# Tuning a minibinder against a plasmid maintenance system killer protein

The target, a bacterial plasmid maintenance system killer protein: MLIGYRNERLKRVCNSEEHARKHLPDEVHVRTLFRRLKEISAFDSFYEIPSDKPFRRHKLKGKRKGEWGITIRGGWRICIVPAGEYEMDDSRHPLLSTVRSIIVTDIIDYHGG

The starting binder, 64 residues long: MKQFSLEETMKQFIAYLKKNGYEEFLPYVKTEEGQEKVFALYMEFKKNKGLSSEEAFKEVVKKI

Here is the predicted structure of the unmutated complex.
């Protein structure tokens, strides 16, 4: 599955150990971020990203409605949206098995930091 | 492995459209949906087909 980044800062955080260390609380979080992104890229579609541990793929609410969260560690999440040509189901939600590209929209701590 | 951001890719694609007389596509590519579709197509052409940036933009125009 293809992964893109909303902006250049997120691209750097997600692809450079130096930049990830400035954003994340410790080396365990940094290594987990990189492992999670590698695992996500290896799935054929968004549907295959597990909703159970360790990924805990879930829909986000409020100002992030339309985005999903993937667990890094603790309260830290990768925020993503579907991208490209994909189908909608009857309730106008993305049909996740047809989503083959995503955009990382944020790397955040849901517990507050 | 080359990585891409939506922000920089769309900046470059808009410049390509203006340079090549494709201004009719600008309203679409400035929408959230348009940017997400264009960016995903661009990544597919770059990563899966090994195209240059200009070749990828040319193919994206054919799809939108």
């Amino acid at each position: 599955m293809l992964i893109g980044y909303r902006n250049e800062r997120l691209k750097r955080v997600c692809n450079s150990e130096e930049h990830a260390r400035k954003h994340l609380p410790d080396e365990v979080h940094v290594r987990t971020l990189f492992r999670r992104l590698k695992e996500i890229s290896a799935f054929d579609s968004f549907y295959e990203i597990p909703s159970d541990k360790p990924f805990r793929r879930h829909k986000l609410k409020g100002k992030r409605k339309g985005e999903w969260g993937i667990t890094i560690r603790g309260g830290w999440r990768i925020c993503i949206v579907p991208a490209g040509e994909y189908e909608m189901d009857d309730s106008r939600h993305p049909l996740l098995s047809t989503v083959r590209s995503i955009i990382v929209t944020d790397i955040i701590d849901y517990h507050g930091g | 492995m080359k990585q891409f951001s939506l922000e920089e890719t769309m900046k470059q694609f808009i410049a390509y459209l203006k340079k090549n007389g494709y201004e009719e596509f600008l309203p679409y590519v400035k929408t959230e949906e348009g940017q997400e579709k264009v960016f995903a197509l661009y990544m597919e052409f770059k990563k899966n087909k090994g195209l240059s940036s200009e070749e990828a933009f040319k193919e994206v125009v054919k799809k939108i």

The site spans the target's strand from Leu2 to Tyr5, the loop and helix that follow, and a patch around Ala83 and Ile103. The binder meets it with its opening loop, the start of helix 1 and one face of helix 3.

All structures and binding changes here are computed, and none has been checked by experiment. Each mutant is made from the baseline, the best design so far, and compared with it.

## K47Q

What happens if binder Lys47, in helix 3, loses its charge?

Prediction: Binding is essentially unchanged, and the baseline stays. Glutamine rests against target Leu2 as lysine does, suggesting that this contact needs no positive charge.

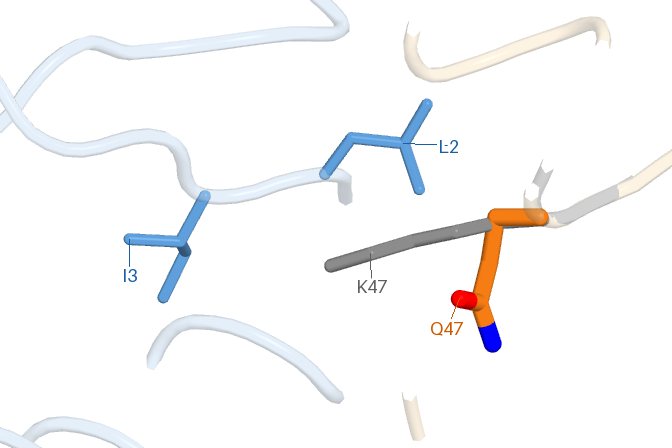
K47Q, with the old side chain in gray, the new one in orange, and target Leu2 and Ile3 in blue. Dashes in these pictures mark polar contacts in a single prediction; some don't hold up in repeat predictions, and the text doesn't count them.

## K37E

What about reversing the charge of binder Lys37, on the same helix?

Prediction: Binding diminishes sharply, so lysine stays. It forms a salt bridge with target Glu85, which a glutamate might repel instead. That remains an inference, since the mutant cannot be placed reliably on the target.

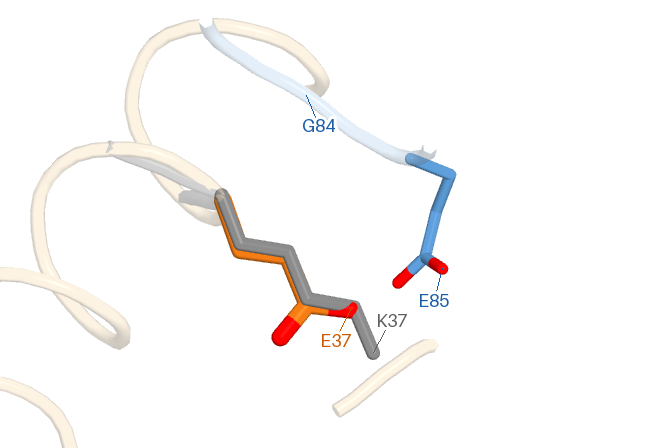
K37E overlaid on the baseline pose, with target Gly84 and Glu85.

## E8Y

How does tyrosine fare in place of binder Glu8, in helix 1?

Prediction: Binding holds about level, and the mutation is set aside. Either residue lies against the target's own Glu8, so removing an acid from this pair appears to gain little.

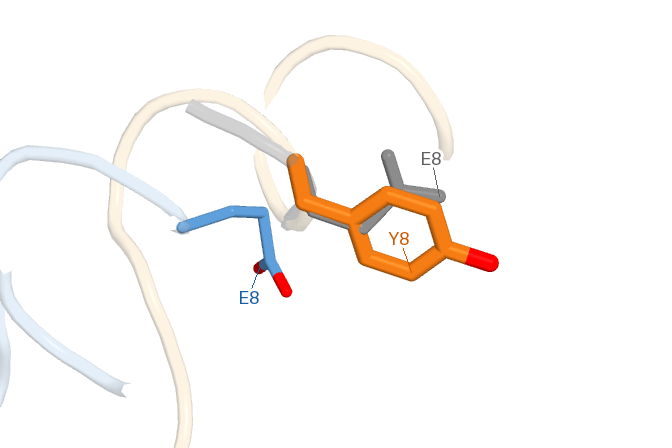
E8Y beside target Glu8.

## Q3T, M43R, K47E and K63Q

What comes of changing the opening loop and helices 3 and 4 together?

Prediction: The set greatly diminishes binding and is dropped. In the baseline, binder Gln3 touches target Tyr5, Lys11 and Asn15, binder Met43 and Lys47 meet target Leu2, and binder Lys63 has no lasting contact. A charged Arg43 may suit that nonpolar surface poorly, but there is no dependable bound structure and no mutation is isolated.

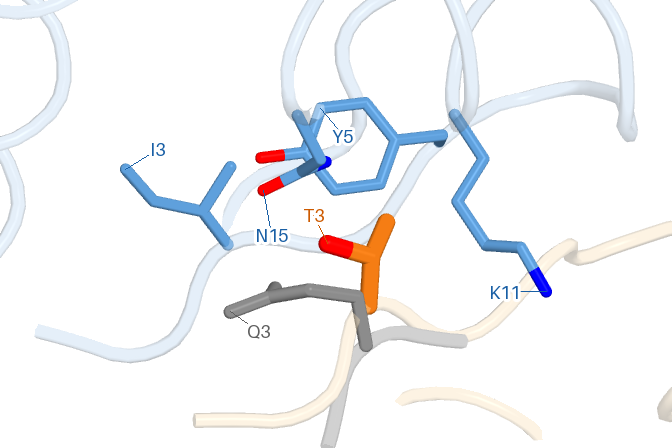
Q3T overlaid on the baseline pose, with target Tyr5, Lys11 and Asn15.

## E44F

Suppose binder Glu44, in helix 3, becomes phenylalanine?

Prediction: This diminishes binding, and glutamate stays. Both side chains only graze target Leu2, so the contacts leave the loss unexplained.

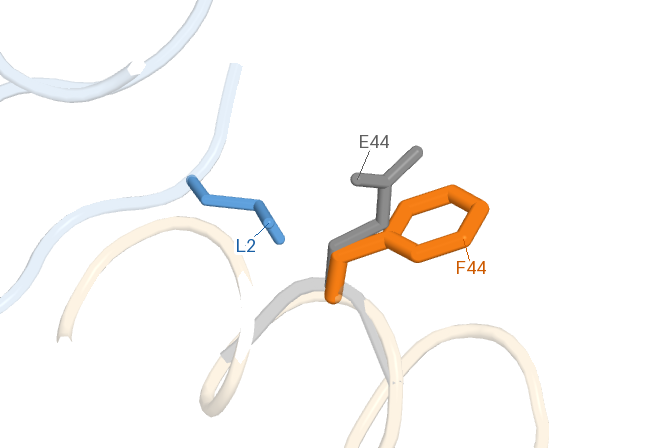
E44F near target Leu2.

## F4L, S5G, L6N and F39Y

What if the stretch entering helix 1 changes along with binder Phe39 in helix 3?

Prediction: Binding is much diminished, and the baseline stands. Binder Phe4 and Leu6 normally make backbone hydrogen bonds with target Tyr5, binder Ser5 bonds to target Glu8, and binder Phe39 covers target Gly4 and Ile103. The mutant's placement is uncertain. Glycine's flexibility and the added polarity could both contribute.

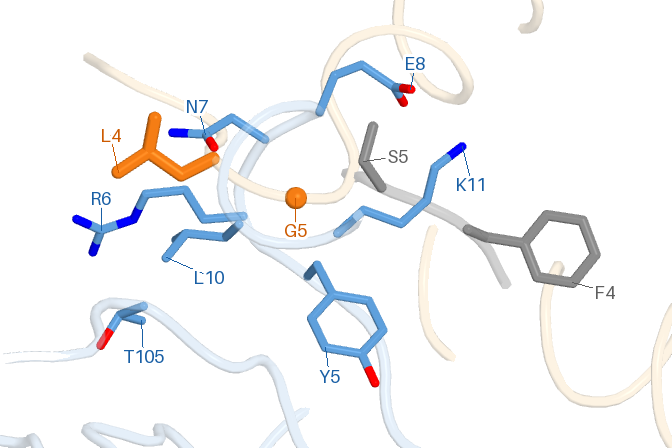
S5G and F4L overlaid on the baseline pose, with target Tyr5 through Glu8.

## F4E, E7P, A40W and E44D

How does the binder respond to an acid in its loop, proline in helix 1, and tryptophan and aspartate in helix 3?

Prediction: Binding diminishes steeply, so none is kept. No trustworthy complex emerges, but the baseline offers clues. Binder Glu7 bonds backbone to backbone with target Arg6, and proline has no amide hydrogen to donate. Binder Ala40 sits against target Ala83, where tryptophan may not fit.

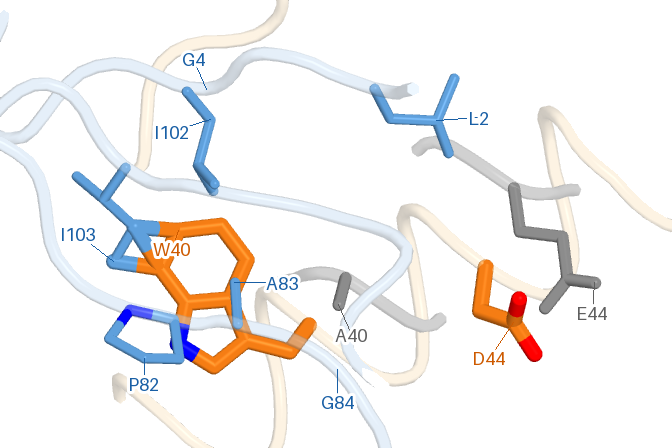
A40W and E44D with target Leu2, Ala83 and Ile103.

## M43T

What does threonine alone do at binder Met43, in helix 3?

Prediction: It strongly diminishes binding, so methionine stays. That long, flexible side chain lies across target Leu2, Ile3 and Gly4. Short, branched threonine probably cannot cover the same surface, though its position is unresolved.

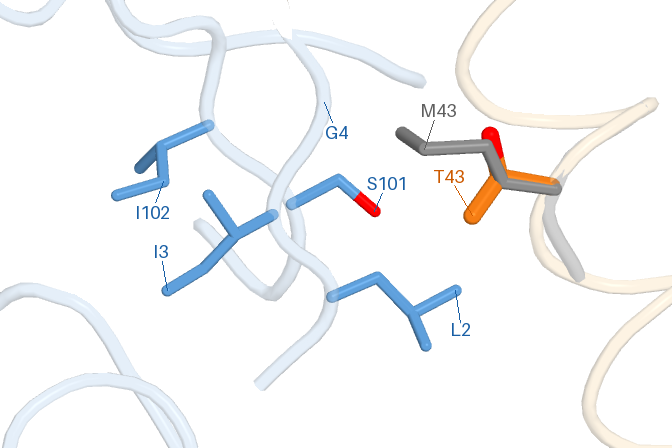
M43T overlaid on the baseline pose, with target Leu2, Ile3 and Gly4.

## Q3M, E8D, E44D and K47R

What if several mutations each preserve the original charge?

Prediction: Binding diminishes markedly, and the set is discarded. Binder Met3 and Arg47 keep their predecessors' partners, and binder Asp44 still skims target Leu2. Binder Asp8 no longer nestles against target Glu8, yet their negative charges are close. A similar approach accompanies K47Q at no clear predicted cost, so the contacts hardly explain so large a loss.

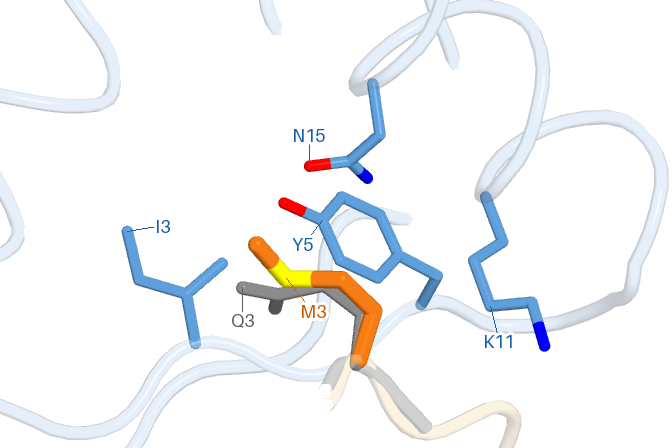
Q3M with target Tyr5, Lys11 and Asn15.

## S5K, E7D, E44I and K47P

What follows from lysine and aspartate around the start of helix 1, plus isoleucine and proline in helix 3?

Prediction: Binding is severely diminished, and the baseline holds. Lysine removes the binder Ser5 hydroxyl beside target Glu8, and proline may distort helix 3 where it meets target Leu2. Without a credible bound arrangement or separate tests, the cause stays open.

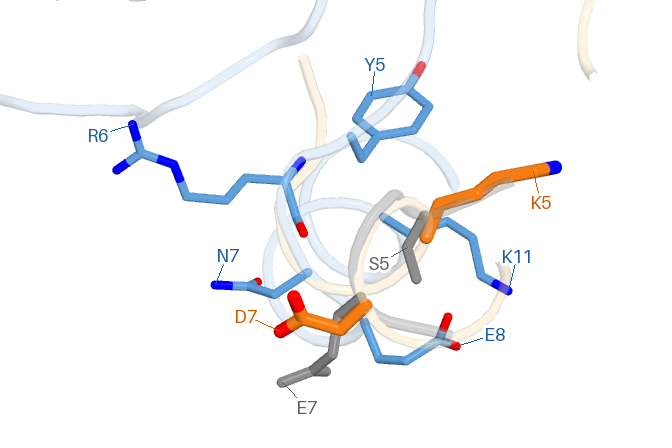
S5K and E7D overlaid on the baseline pose, with target Arg6, Asn7 and Glu8.

## E36R

What about reversing the charge of binder Glu36, in helix 3?

Prediction: The mutation boosts binding and becomes the new baseline. Glutamate only brushes the target, whereas arginine settles against target Val81 and Ala83 and gains a backbone hydrogen bond with the backbone of target Gly84. Closer seating, helped by arginine's long carbon stem, may therefore matter as much as charge. Binder Lys37 now scarcely reaches target Glu85, so that salt bridge seems dispensable here.

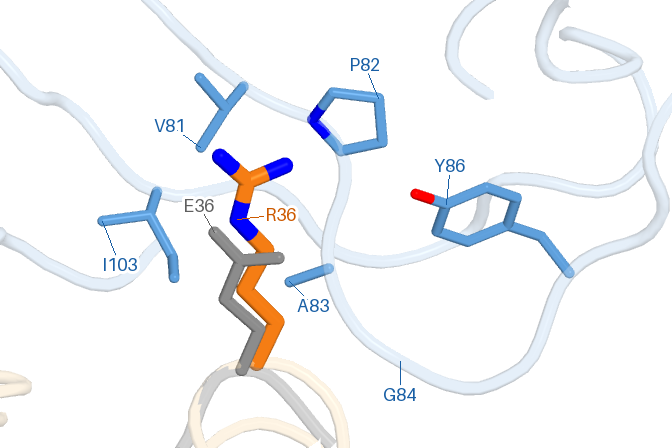
E36R with target Val81, Ala83 and Gly84.

## L6E

How does glutamate fare in place of binder Leu6, in helix 1?

Prediction: Binding diminishes, so leucine stays. Glutamate keeps the backbone bond to target Tyr5, touches target Ile103 and even forms a salt bridge with target Arg6. Binder Arg36 gains a bond to the backbone of target Pro82 but also nears the positive target Arg6. That repulsion, or the cost of stripping water from glutamate, may outweigh the gains.

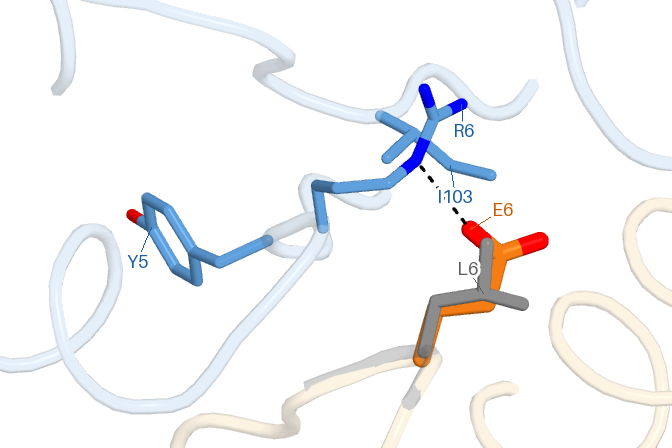
L6E with target Tyr5, Arg6 and Ile103.

## S5R, F39G, M43Y and K47I

Suppose arginine enters the loop while helix 3 takes glycine, tyrosine and isoleucine?

Prediction: Together they diminish binding greatly and are dropped. Glycine removes the ring covering target Gly4 and Ile103, and rigid tyrosine may follow the target strand less well than methionine. These are only possibilities, as the mutant finds no convincing fit.

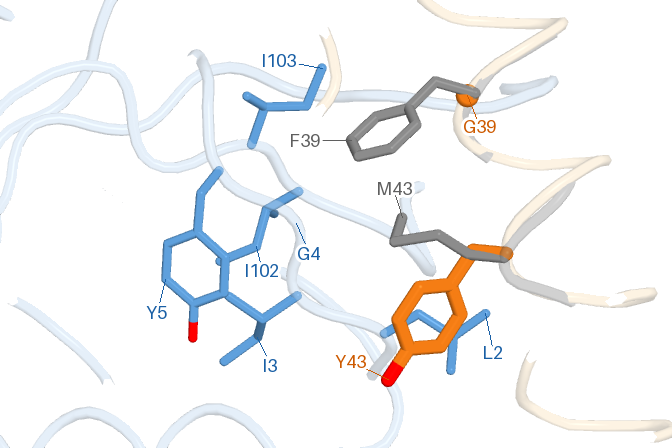
M43Y and F39G overlaid on the baseline pose, with target Leu2, Gly4 and Ile103.

## E8N, R36Q, K37Q and F39A

What if charged residues in helices 1 and 3 become amides, and binder Phe39 becomes alanine?

Prediction: Binding diminishes sharply, and the baseline remains. The binder gives up both the arginine against target Val81 and Ala83 and the ring against target Ile103. Lost packing is plausible, but the complex is too uncertain to confirm it.

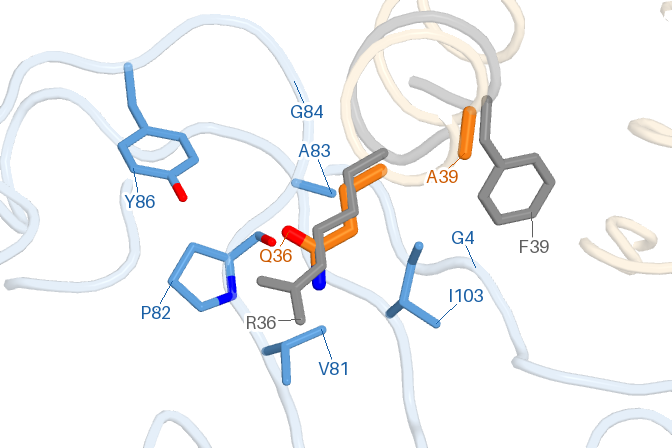
R36Q and F39A with target Gly4, Val81, Ala83 and Ile103.

## K47Q with Arg36 in place

Does glutamine at binder position 47 behave differently in this baseline?

Prediction: Binding again scarcely moves, and lysine stays. Glutamine retains contact with target Leu2 but lacks lysine's current hydrogen bond to the backbone of target Ile3. Among other shifts, binder Gln3 gains a bond to target Asn15 while binder Ser5 loses its bond to target Glu8, so the effects may offset.

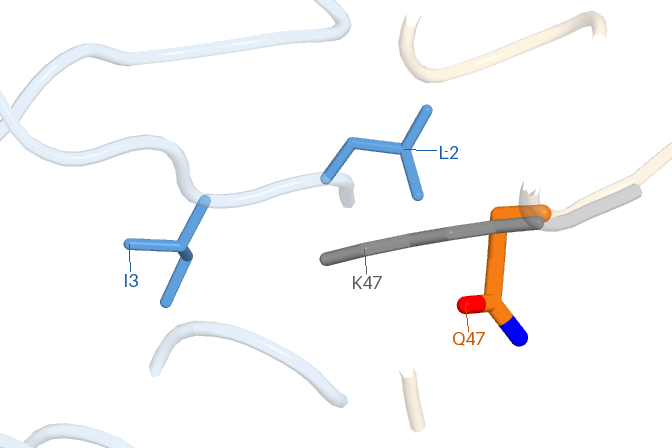
K47Q with target Leu2 and Ile3.

## F4Y

What does adding a hydroxyl to binder Phe4, in the loop, do?

Prediction: It leaves binding about the same, and the baseline is retained. The hydrogen bond with target Tyr5 persists, presumably because it joins backbones and does not involve the ring.

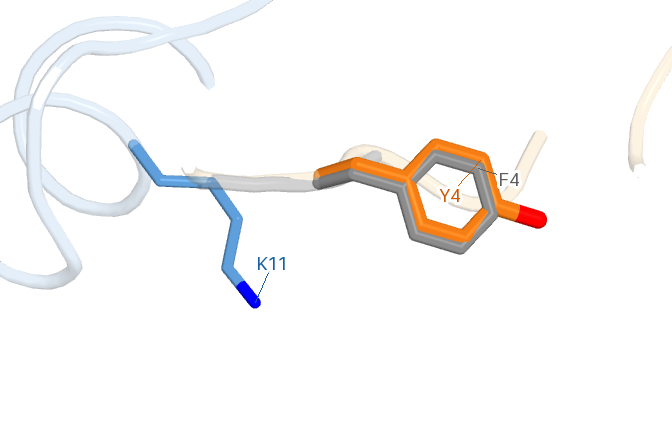
F4Y near target Lys11.

## E7Y

And tyrosine in place of binder Glu7, in helix 1?

Prediction: Binding is diminished, so glutamate stays. The backbone bond with target Arg6 survives, but contact with target Asn7 disappears, and the bond from binder Ser5 shifts to the backbone of target Glu8. The ring may fit this loop less snugly.

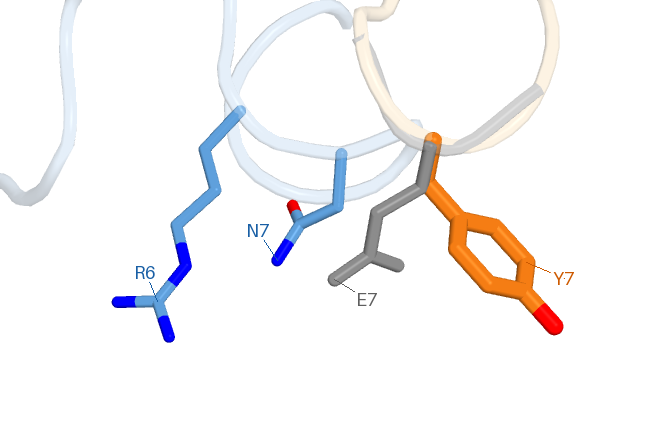
E7Y with target Arg6 and Asn7.

## K2E, F4Y, K47Q and N48K

What happens when F4Y and K47Q join a charge reversal in the loop and a lysine in helix 3?

Prediction: The combination boosts binding and becomes the baseline. Binder Lys48 leans on target Leu2, which asparagine only grazes, while binder Gln47 eases away from it. Binder Tyr4 keeps its backbone bond, and binder Glu2 has no stable contact. Since F4Y and K47Q each do little alone, the new lysine contact is a candidate explanation, but K2E or a joint effect could also be responsible.

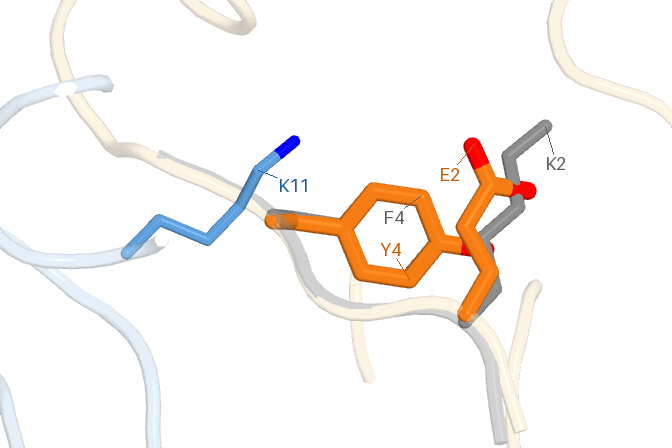
F4Y and K2E with target Lys11.

## The resulting design

The best design overall: MEQYSLEETMKQFIAYLKKNGYEEFLPYVKTEEGQRKVFALYMEFKQKKGLSSEEAFKEVVKKI

It carries K2E, F4Y, E36R, K47Q and N48K, which together are predicted to boost binding greatly over the start, with a confidently modelled interface.

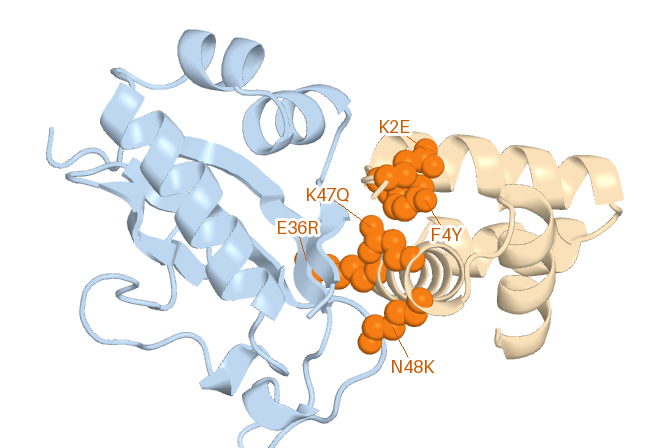
The final complex, with the target in pale blue, the binder in pale orange and the side chains that differ from the start as orange spheres.

## What does this target want from a binder?

The predictions favor backbone pairing of binder positions 4, 6 and 7 with target Tyr5 and Arg6. Position 4 accepts phenylalanine or tyrosine, while Leu6 and Glu7 outperform the replacements tried. Binder Gln3 and Ser5 add polar side chains to this edge, though neither is tested alone.

Along the binder's helix 3, they favor long side chains: Arg36 against target Val81 and Ala83, and nonpolar Met43 across the target's first strand. The best design also has an aromatic Phe39, a small Ala40 and a Lys48 that reaches target Leu2, although the evidence for these comes only from combined mutations. Binder position 47 accepts lysine or glutamine.

In the binder, the predictions argue against glutamate at 6 or 37, tyrosine at 7, threonine at 43 and phenylalanine at 44. More tentatively, they discourage shrinking Phe39 or putting proline into the helices that meet the target.